A minibinder and its variants against a Fido domain protein

The target was a Fido domain-containing protein from a Poribacteria bacterium, with this sequence: MENVRQHIRYLTIENILVVAEDHVGNYEIIKESQLHYLIEAVGAKFGDTELFPTLFQKAAVYAHHIITGHVFLDGNKRIGMHSALLFLALNDCSFQSDINDSIIELGLKIANGSMTDIDAIADHIQQWVLT

The site was a mostly helical surface. The target's Leu85, Leu86, Ala89, Leu90 and Phe95 formed a hydrophobic patch, accompanied by polar residues such as Arg9, Asp22, His23, His82, Asp92 and Asn100.

The binder, 85 residues long, met this surface mainly through its third and fourth helices and began as follows: MNEKLKKKLLERMRKRLKGLPESTQEISLEVVDKGLDGLGDEDSEETNEFILSKGKIEIIQYFRKTGKLSEEEFDNLVDVLYKPQ

Predicted structure:
Amino acid sequence: MENVRQHIRYLTIENILVVAEDHVGNYEIIKESQLHYLIEAVGAKFGDTELFPTLFQKAAVYAHHIITGHVFLDGNKRIGMHSALLFLALNDCSFQSDINDSIIELGLKIANGSMTDIDAIADHIQQWVLT
Amino acid sequence: MNEKLKKKLLERMRKRLKGLPESTQEISLEVVDKGLDGLGDEDSEETNEFILSKGKIEIIQYFRKTGKLSEEEFDNLVDVLYKPQ
């Protein structure tokens, strides 16, 4: 009998700040309200419909919002991308080996504006997950 | 990865695992140790922090996949790794 996952485990602000500490050390938050907004936005609904229904879309929101919202003084690409990975790991996803270059490349595309669509970002992230 | 660097990184991970039950620490270090196989010998702080952050993810993935921890034990694992001390 297959087990069905019953709920999604979302990141807390504390989880994101530990990711920041891991990758930047003495990080500095410059837009703290963007973190509070992010926590609410990733699970947001319009009526009964989630705005970001898949795990990969939710992961993309974590990455996109941290990177483009300029939440931290430094390290937004690393913090955003690795927050997305943590979210997926907490929700039973495992990653292919050797994805570091792909993580960096996607983070750069999000940061420089060449990839802004959440669905496109989610599709790229999904390619990293073992099936 | 050379043995000196591997020991350095495992010791740093051991410090991050402090607070977990002994058996959970031992399994977690084994997971990280295996993940270090095949990695290069670059010893810079940026690379080392990336490897240790990846190690935390690998630990979470291992325990989720294998089901060796109860939900309470898994929550504690996540708290130790991802809440400020």

All structures and shifts in binding came from computation, with nothing measured. Each variant was made from the best design so far, the incumbent, and compared with it.

The first variant carried Leu39Tyr, in a binder loop where leucine had no lasting contact with the target. It ranked lower and was set aside. The tyrosine found no partner either, while the binder's Ser53 lost its packing against target His23, and its Tyr82 lost touch with target Val19. The cost may therefore have been indirect.

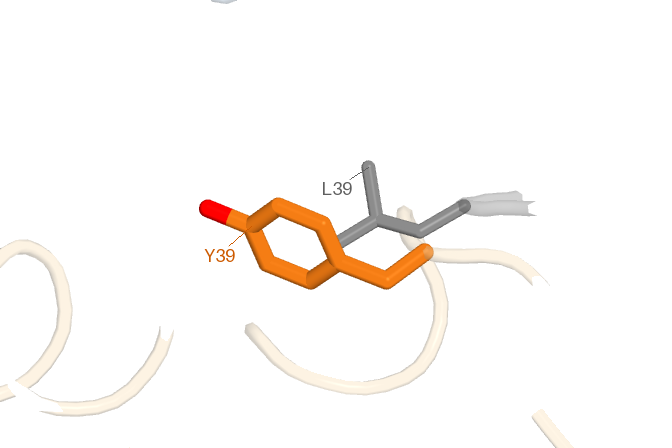
Leu39Tyr is shown with the old side chain in gray and the new in orange, with no target residue, otherwise blue, near enough to draw. Dashes in these pictures mark polar contacts in a single prediction; some don't hold up in repeat predictions, and the text doesn't count them.

On helix 3, Gln61Met replaced a glutamine that lay against the target's Ala89, Ser94 and Phe95 and hydrogen-bonded to the backbone of Cys93. This variant ranked higher and became the incumbent. Methionine gave up the hydrogen bond but kept the other three neighbors, so a flexible, nonpolar chain probably suited this spot. Elsewhere, the binder's Phe50, Ser53 and Lys54 gained contacts with target Ile103, His82 and Ile99, respectively, although its Ile57 left Ala89.

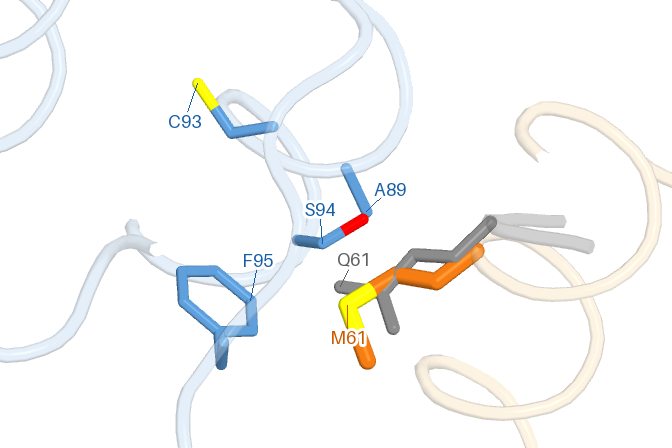
Gln61Met is shown with target Ala89, Cys93, Ser94 and Phe95.

A turn further along came Arg64Trp. The arginine formed a salt bridge with target Asp92, but also sat near the like charge of target Arg9. The variant ranked far lower, and no reliable bound arrangement emerged. Losing the salt bridge and fitting in a bulky ring presumably outweighed any relief from repulsion.

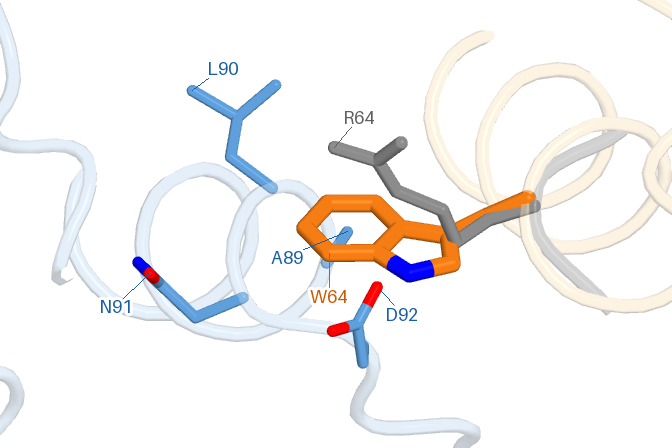
Arg64Trp is laid onto the earlier design's pose, beside target Ala89, Leu90, Asn91 and Asp92.

The next variant paired two helix 3 mutations: Glu46Asp shortened a side chain resting on target Arg78, and Met61Gln put glutamine back beside target Ala89, Ser94 and Phe95. Together they were predicted to destabilize the complex, and neither was kept. Aspartate made no stable contact. Glutamine recovered its bond to target Cys93, but the contacts gained elsewhere with methionine disappeared. The reversal probably contributed, given the earlier comparison, while the aspartate's share remained unknown.

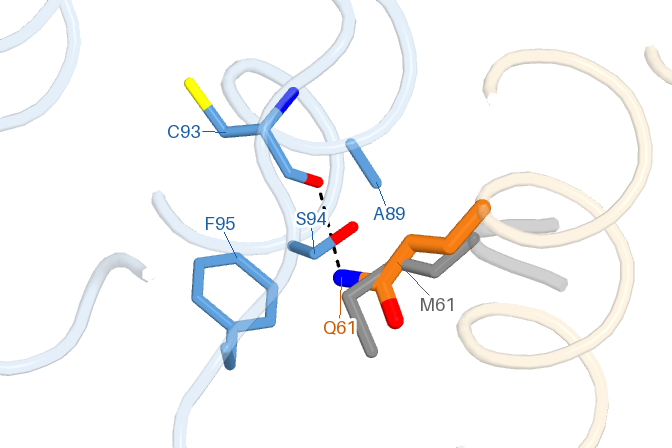
Met61Gln is shown with target Ala89, Cys93, Ser94 and Phe95.

Lys56Arg, also on helix 3, exchanged one positive residue for another at a salt bridge with target Asp22. It ranked far worse, and the binder could not be placed with confidence. Charge alone was apparently insufficient, perhaps because arginine's longer reach and broad tip fitted poorly where lysine had sat.

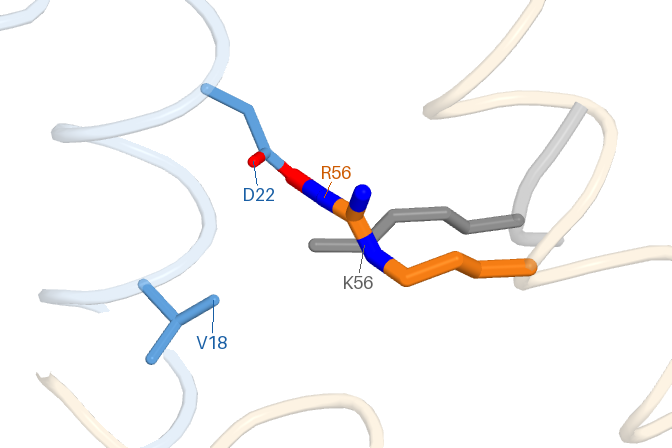
Lys56Arg appears beside target Val18 and Asp22.

On helix 4, Val78Glu put an acid in place of a small hydrophobic residue touching the target's Arg9 and Leu90. The mutation was predicted to destabilize the complex greatly, leaving no dependable model of the interface. Although glutamate could in principle pair with arginine, burying its charge against leucine was likely too costly.

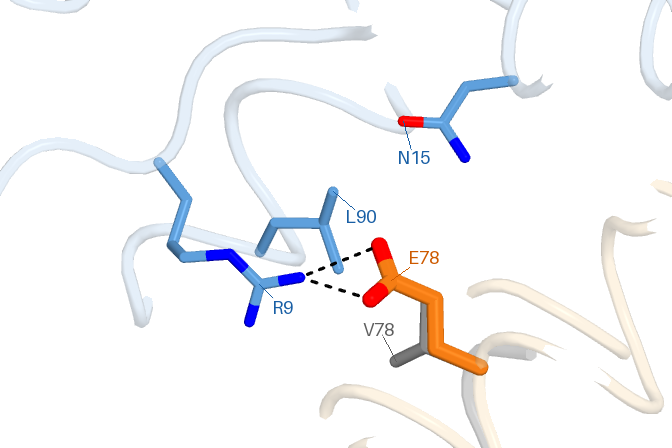
Val78Glu is shown with target Arg9, Asn15 and Leu90.

In the binder's tail, Pro84Tyr changed a proline that leaned on target Glu14 and Val18. The ranking hardly moved, so proline stayed. Tyrosine lost Val18 but still touched Glu14 and added a backbone hydrogen bond to it, while the binder's Ser53 and Ile57 gained packing against target His82. The gains and losses may have cancelled.

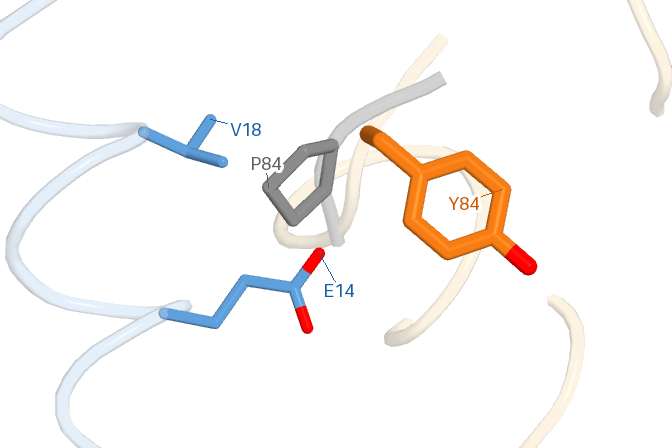
Pro84Tyr appears with target Glu14 and Val18.

Phe50Leu removed a helix 3 ring that contacted the target's His82, Asn100, Ile103 and Ile104. This variant ranked about level with the incumbent and was not adopted. Leucine only grazed target His23, and the binder's Ser53 and Lys54 lost contacts too. The contacts did not explain why so much could go at so little cost.

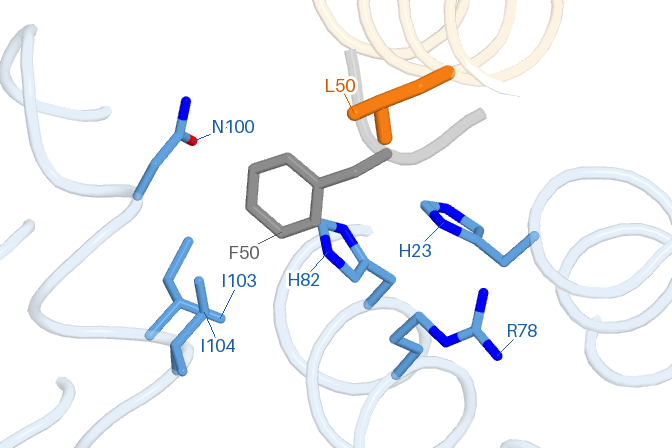
Phe50Leu is shown among target His23, Arg78, His82, Asn100, Ile103 and Ile104.

One turn away, Lys54Arg altered a lysine lying along the target's Ile99, Asn100 and Ile103. It ranked better and was carried forward alongside Met61. Arginine settled against target His82 and hydrogen-bonded to Asn100, though binder Ser53 lost its bond to His82. The flat guanidinium group, able both to pack and to donate hydrogen bonds, plausibly suited these partners. The same exchange had thus given opposite results at binder positions 54 and 56.

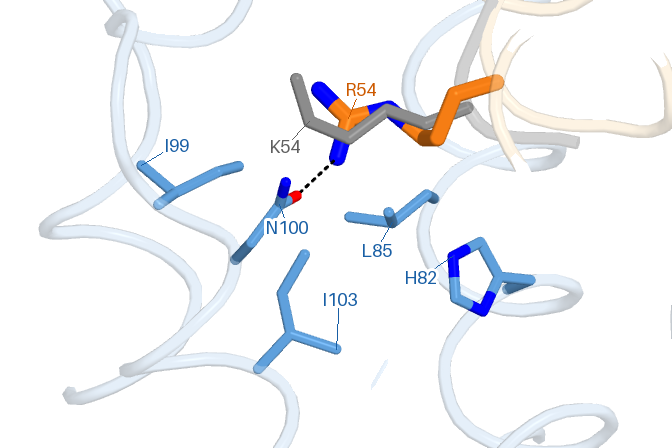
Lys54Arg is shown with target His82, Leu85, Ile99, Asn100 and Ile103.

Next came Tyr82Val on helix 4, where tyrosine covered the target's Val18, Val19 and Leu86 and made a backbone hydrogen bond to Asn15. The variant ranked far lower, with no trustworthy placement on the target. Valine was probably too short to span those hydrophobic residues, and it is also less comfortable in a helix.

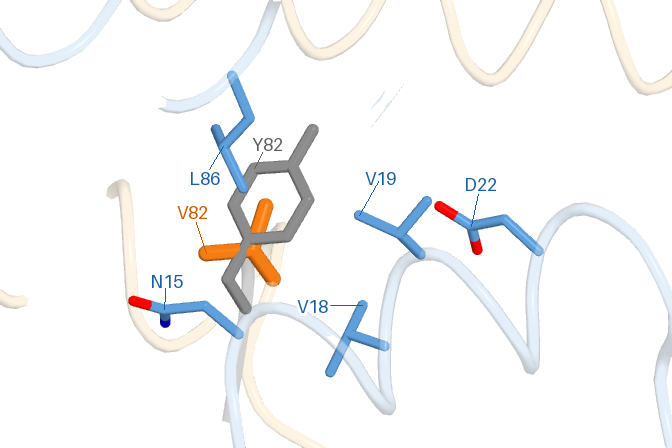
Tyr82Val appears with target Asn15, Val18, Val19, Asp22 and Leu86.

Met61Leu revisited the binder methionine beside target Ala89, Ser94 and Phe95. Leucine ranked worse, and methionine remained. The new residue touched the same three partners, so the contacts alone offered no explanation. Since polar glutamine had also ranked below methionine, the position may have favored a side chain both nonpolar and unbranched.

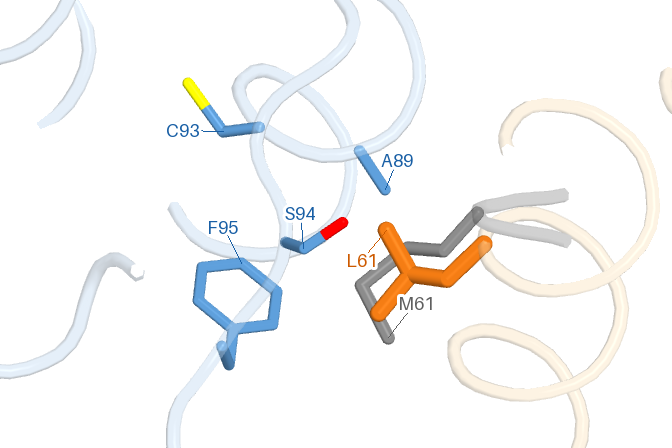
Met61Leu is shown with target Ala89, Cys93, Ser94 and Phe95.

Phe74Val shrank a helix 4 residue that rested on target Leu90. A large destabilization was predicted. Valine had no persistent target contact, and binder Tyr82 lost its backbone bond to target Asn15. The binder's Glu49 now touched target Asp22 and its Asp79 paired with target Arg9, but its Arg64 came near that same positive charge. The ring may have helped to seat helix 4 as a whole.

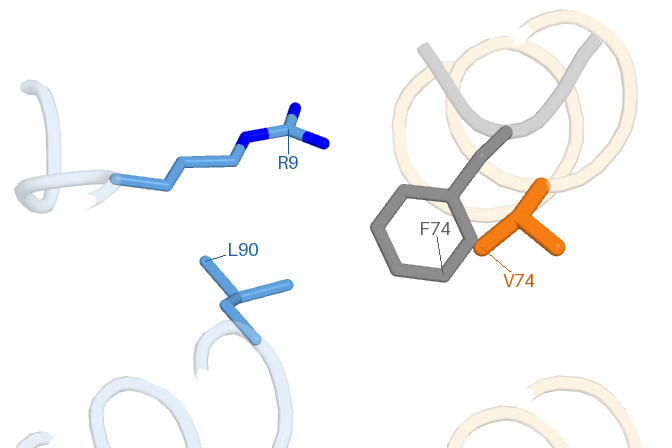
Phe74Val appears beside target Arg9 and Leu90.

Ser53Met and Leu81Pro arrived together. The serine, on helix 3, touched and hydrogen-bonded to target His23, while the leucine, on helix 4, only brushed target Val18. The pair ranked far worse and gave no credible bound structure. Methionine might have crowded a tight polar contact, or proline might have disrupted its helix, but the effects could not be separated.

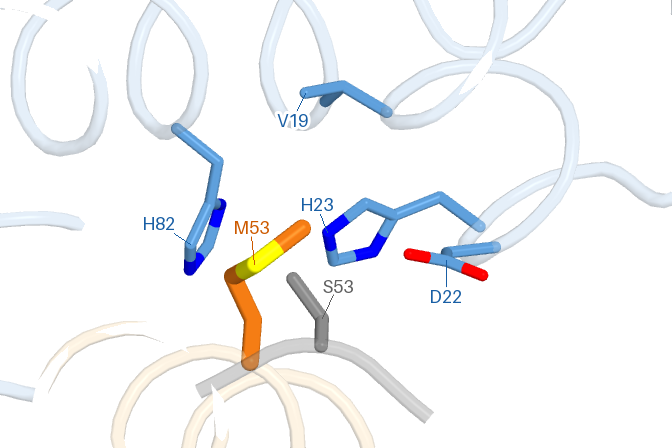
Ser53Met is shown with target Val19, Asp22, His23 and His82.

Leu39Tyr then returned, on an incumbent carrying Met61 and Arg54, whose loop leucine still had no regular target partner. This time it ranked higher and was kept. The tyrosine hydrogen-bonded to target Asn100, which binder Arg54 also engaged. The intervening mutations may have made that bond accessible, an example of how a mutation's value can depend on the surrounding sequence.

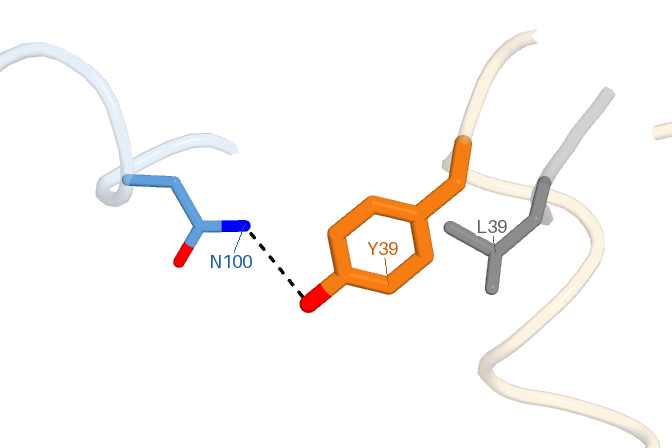
Leu39Tyr is shown with target Asn100.

Phe74Val was also repeated, now with Tyr39 present, again removing the ring next to target Leu90. Once more it ranked far lower. Valine made no lasting contact, and a new touch between binder Glu49 and target Asp22 evidently did not compensate. The preference for phenylalanine held in both backgrounds.

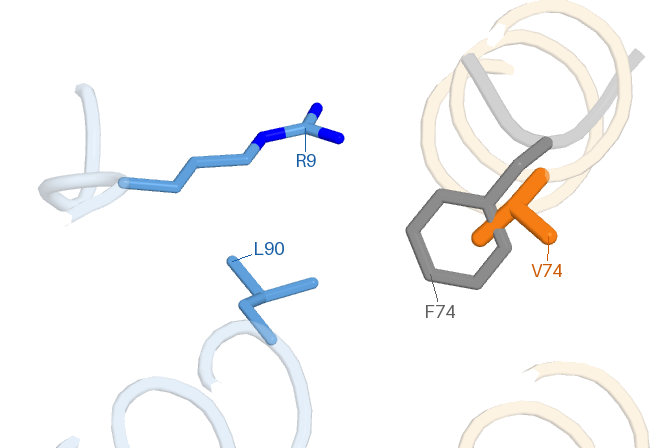
Phe74Val is shown with target Arg9 and Leu90.

Another variant combined Glu49Asn on helix 3 with Asp75Glu on helix 4. The glutamate had only skimmed target Asp22 and His23, and the aspartate had formed a salt bridge with target Arg9. The pair was predicted to stabilize the complex, giving a new incumbent. Asn49 lay against His23 and hydrogen-bonded to its backbone, while Glu75 preserved the bridge. Binder Lys56 gained packing against Asp22, although the binder's Ile60, Arg64 and Phe74 lost contacts with target Leu90. Removing an acid near Asp22 plausibly helped, but neither mutation was tested alone.

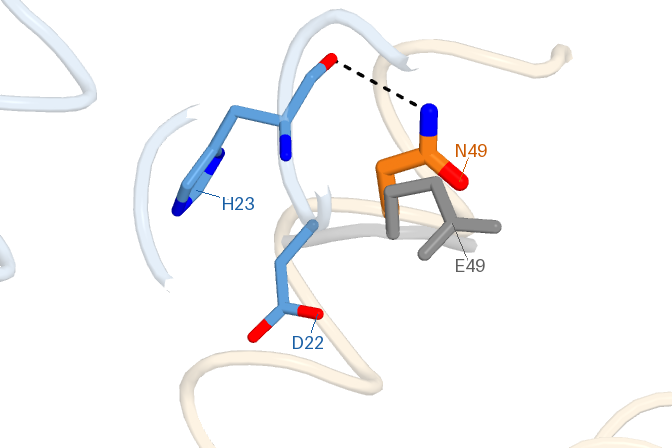
Glu49Asn appears beside target Asp22 and His23.

Ser44Thr added a methyl group to a binder loop residue with no sustained target contact. The ranking was essentially unchanged, and serine was retained. Threonine did not engage the target either, which probably explained the indifference.

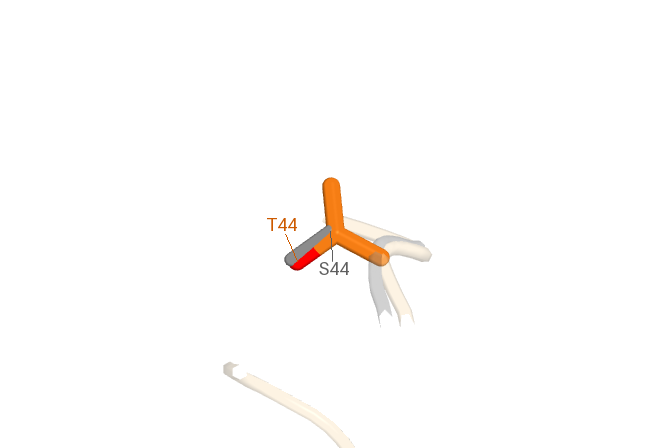
Ser44Thr is shown with no target residue close enough to draw.

Ile57Leu and Ile60Leu shifted the branching of two helix 3 side chains, the first touching target Leu85 and Phe95 and the second target Ala89. The variant ranked about the same, so both isoleucines stayed. Leu57 met target Leu85 and Leu86, while Leu60 made only glancing contacts, and the binder's Tyr39, Met61 and Tyr82 each lost some packing. The hydrophobic patch seemed to tolerate this joint change of shape.

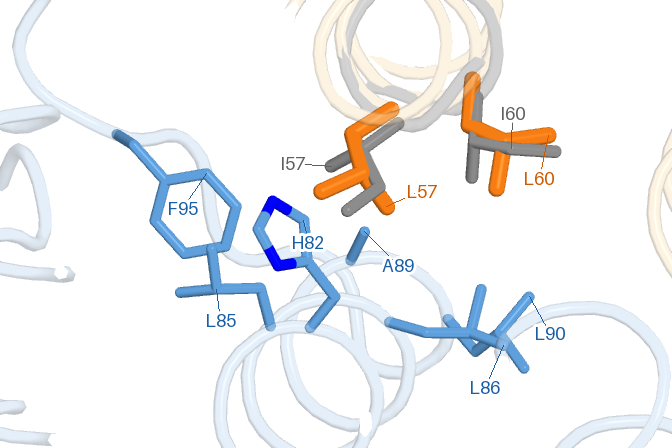
Ile57Leu and Ile60Leu are shown with target His82, Leu85, Leu86, Ala89, Leu90 and Phe95.

Thr24Val on helix 2 and Asn48Asp on helix 3 changed two residues without stable target contacts. The result ranked neither clearly higher nor lower, and the incumbent stood. Neither replacement engaged the target, consistent with both lying outside the interface.

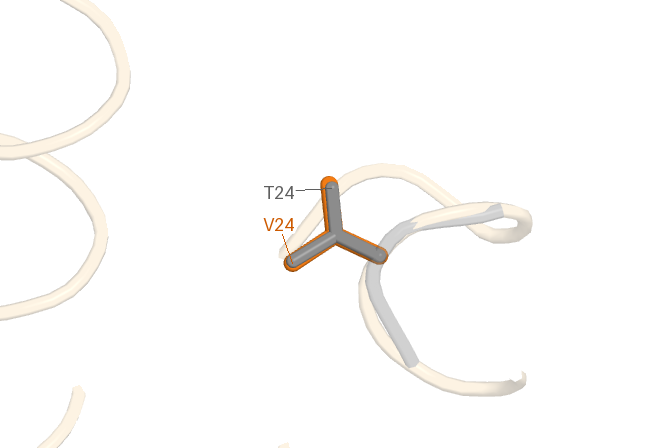
Thr24Val is shown with no target residue near enough to draw.

The best design overall therefore carried Leu39Tyr, Glu49Asn, Lys54Arg, Gln61Met and Asp75Glu. It ranked far higher than the start and had a confidently predicted interface. Its sequence was: MNEKLKKKLLERMRKRLKGLPESTQEISLEVVDKGLDGYGDEDSEETNNFILSRGKIEIIMYFRKTGKLSEEEFENLVDVLYKPQ

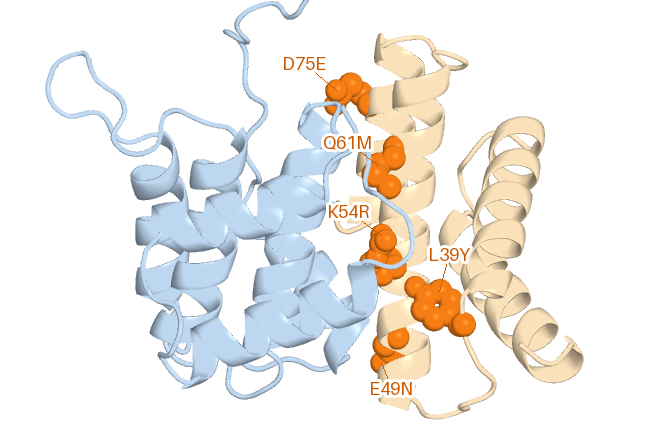
The final complex is shown with the target in pale blue, the binder in pale orange and side chains that differ from the start as orange spheres.

Taken together, the predictions favored a binder that covered the hydrophobic patch and matched the polar groups around it. On helix 3, that meant methionine at 61 and hydrophobic residues at 57 and 60, with Lys56 facing target Asp22 and Arg64 facing target Asp92. Arg54 and, in the later background, the loop's Tyr39 supplied hydrogen bonds to target Asn100. Helix 4 fared best with aromatic residues at 74 and 82 and nonpolar valine at 78. Neutral Asn49 beside target His23 and acidic Glu75 beside target Arg9 were favored as a pair.

The predictions tolerated the mutations tried at binder positions 24, 44, 48, 50 and 84. They argued against shrinking the helix 4 rings, placing an acid at 78, putting arginine at 56 or tryptophan at 64, using leucine or glutamine at 61, and combining methionine at 53 with proline at 81.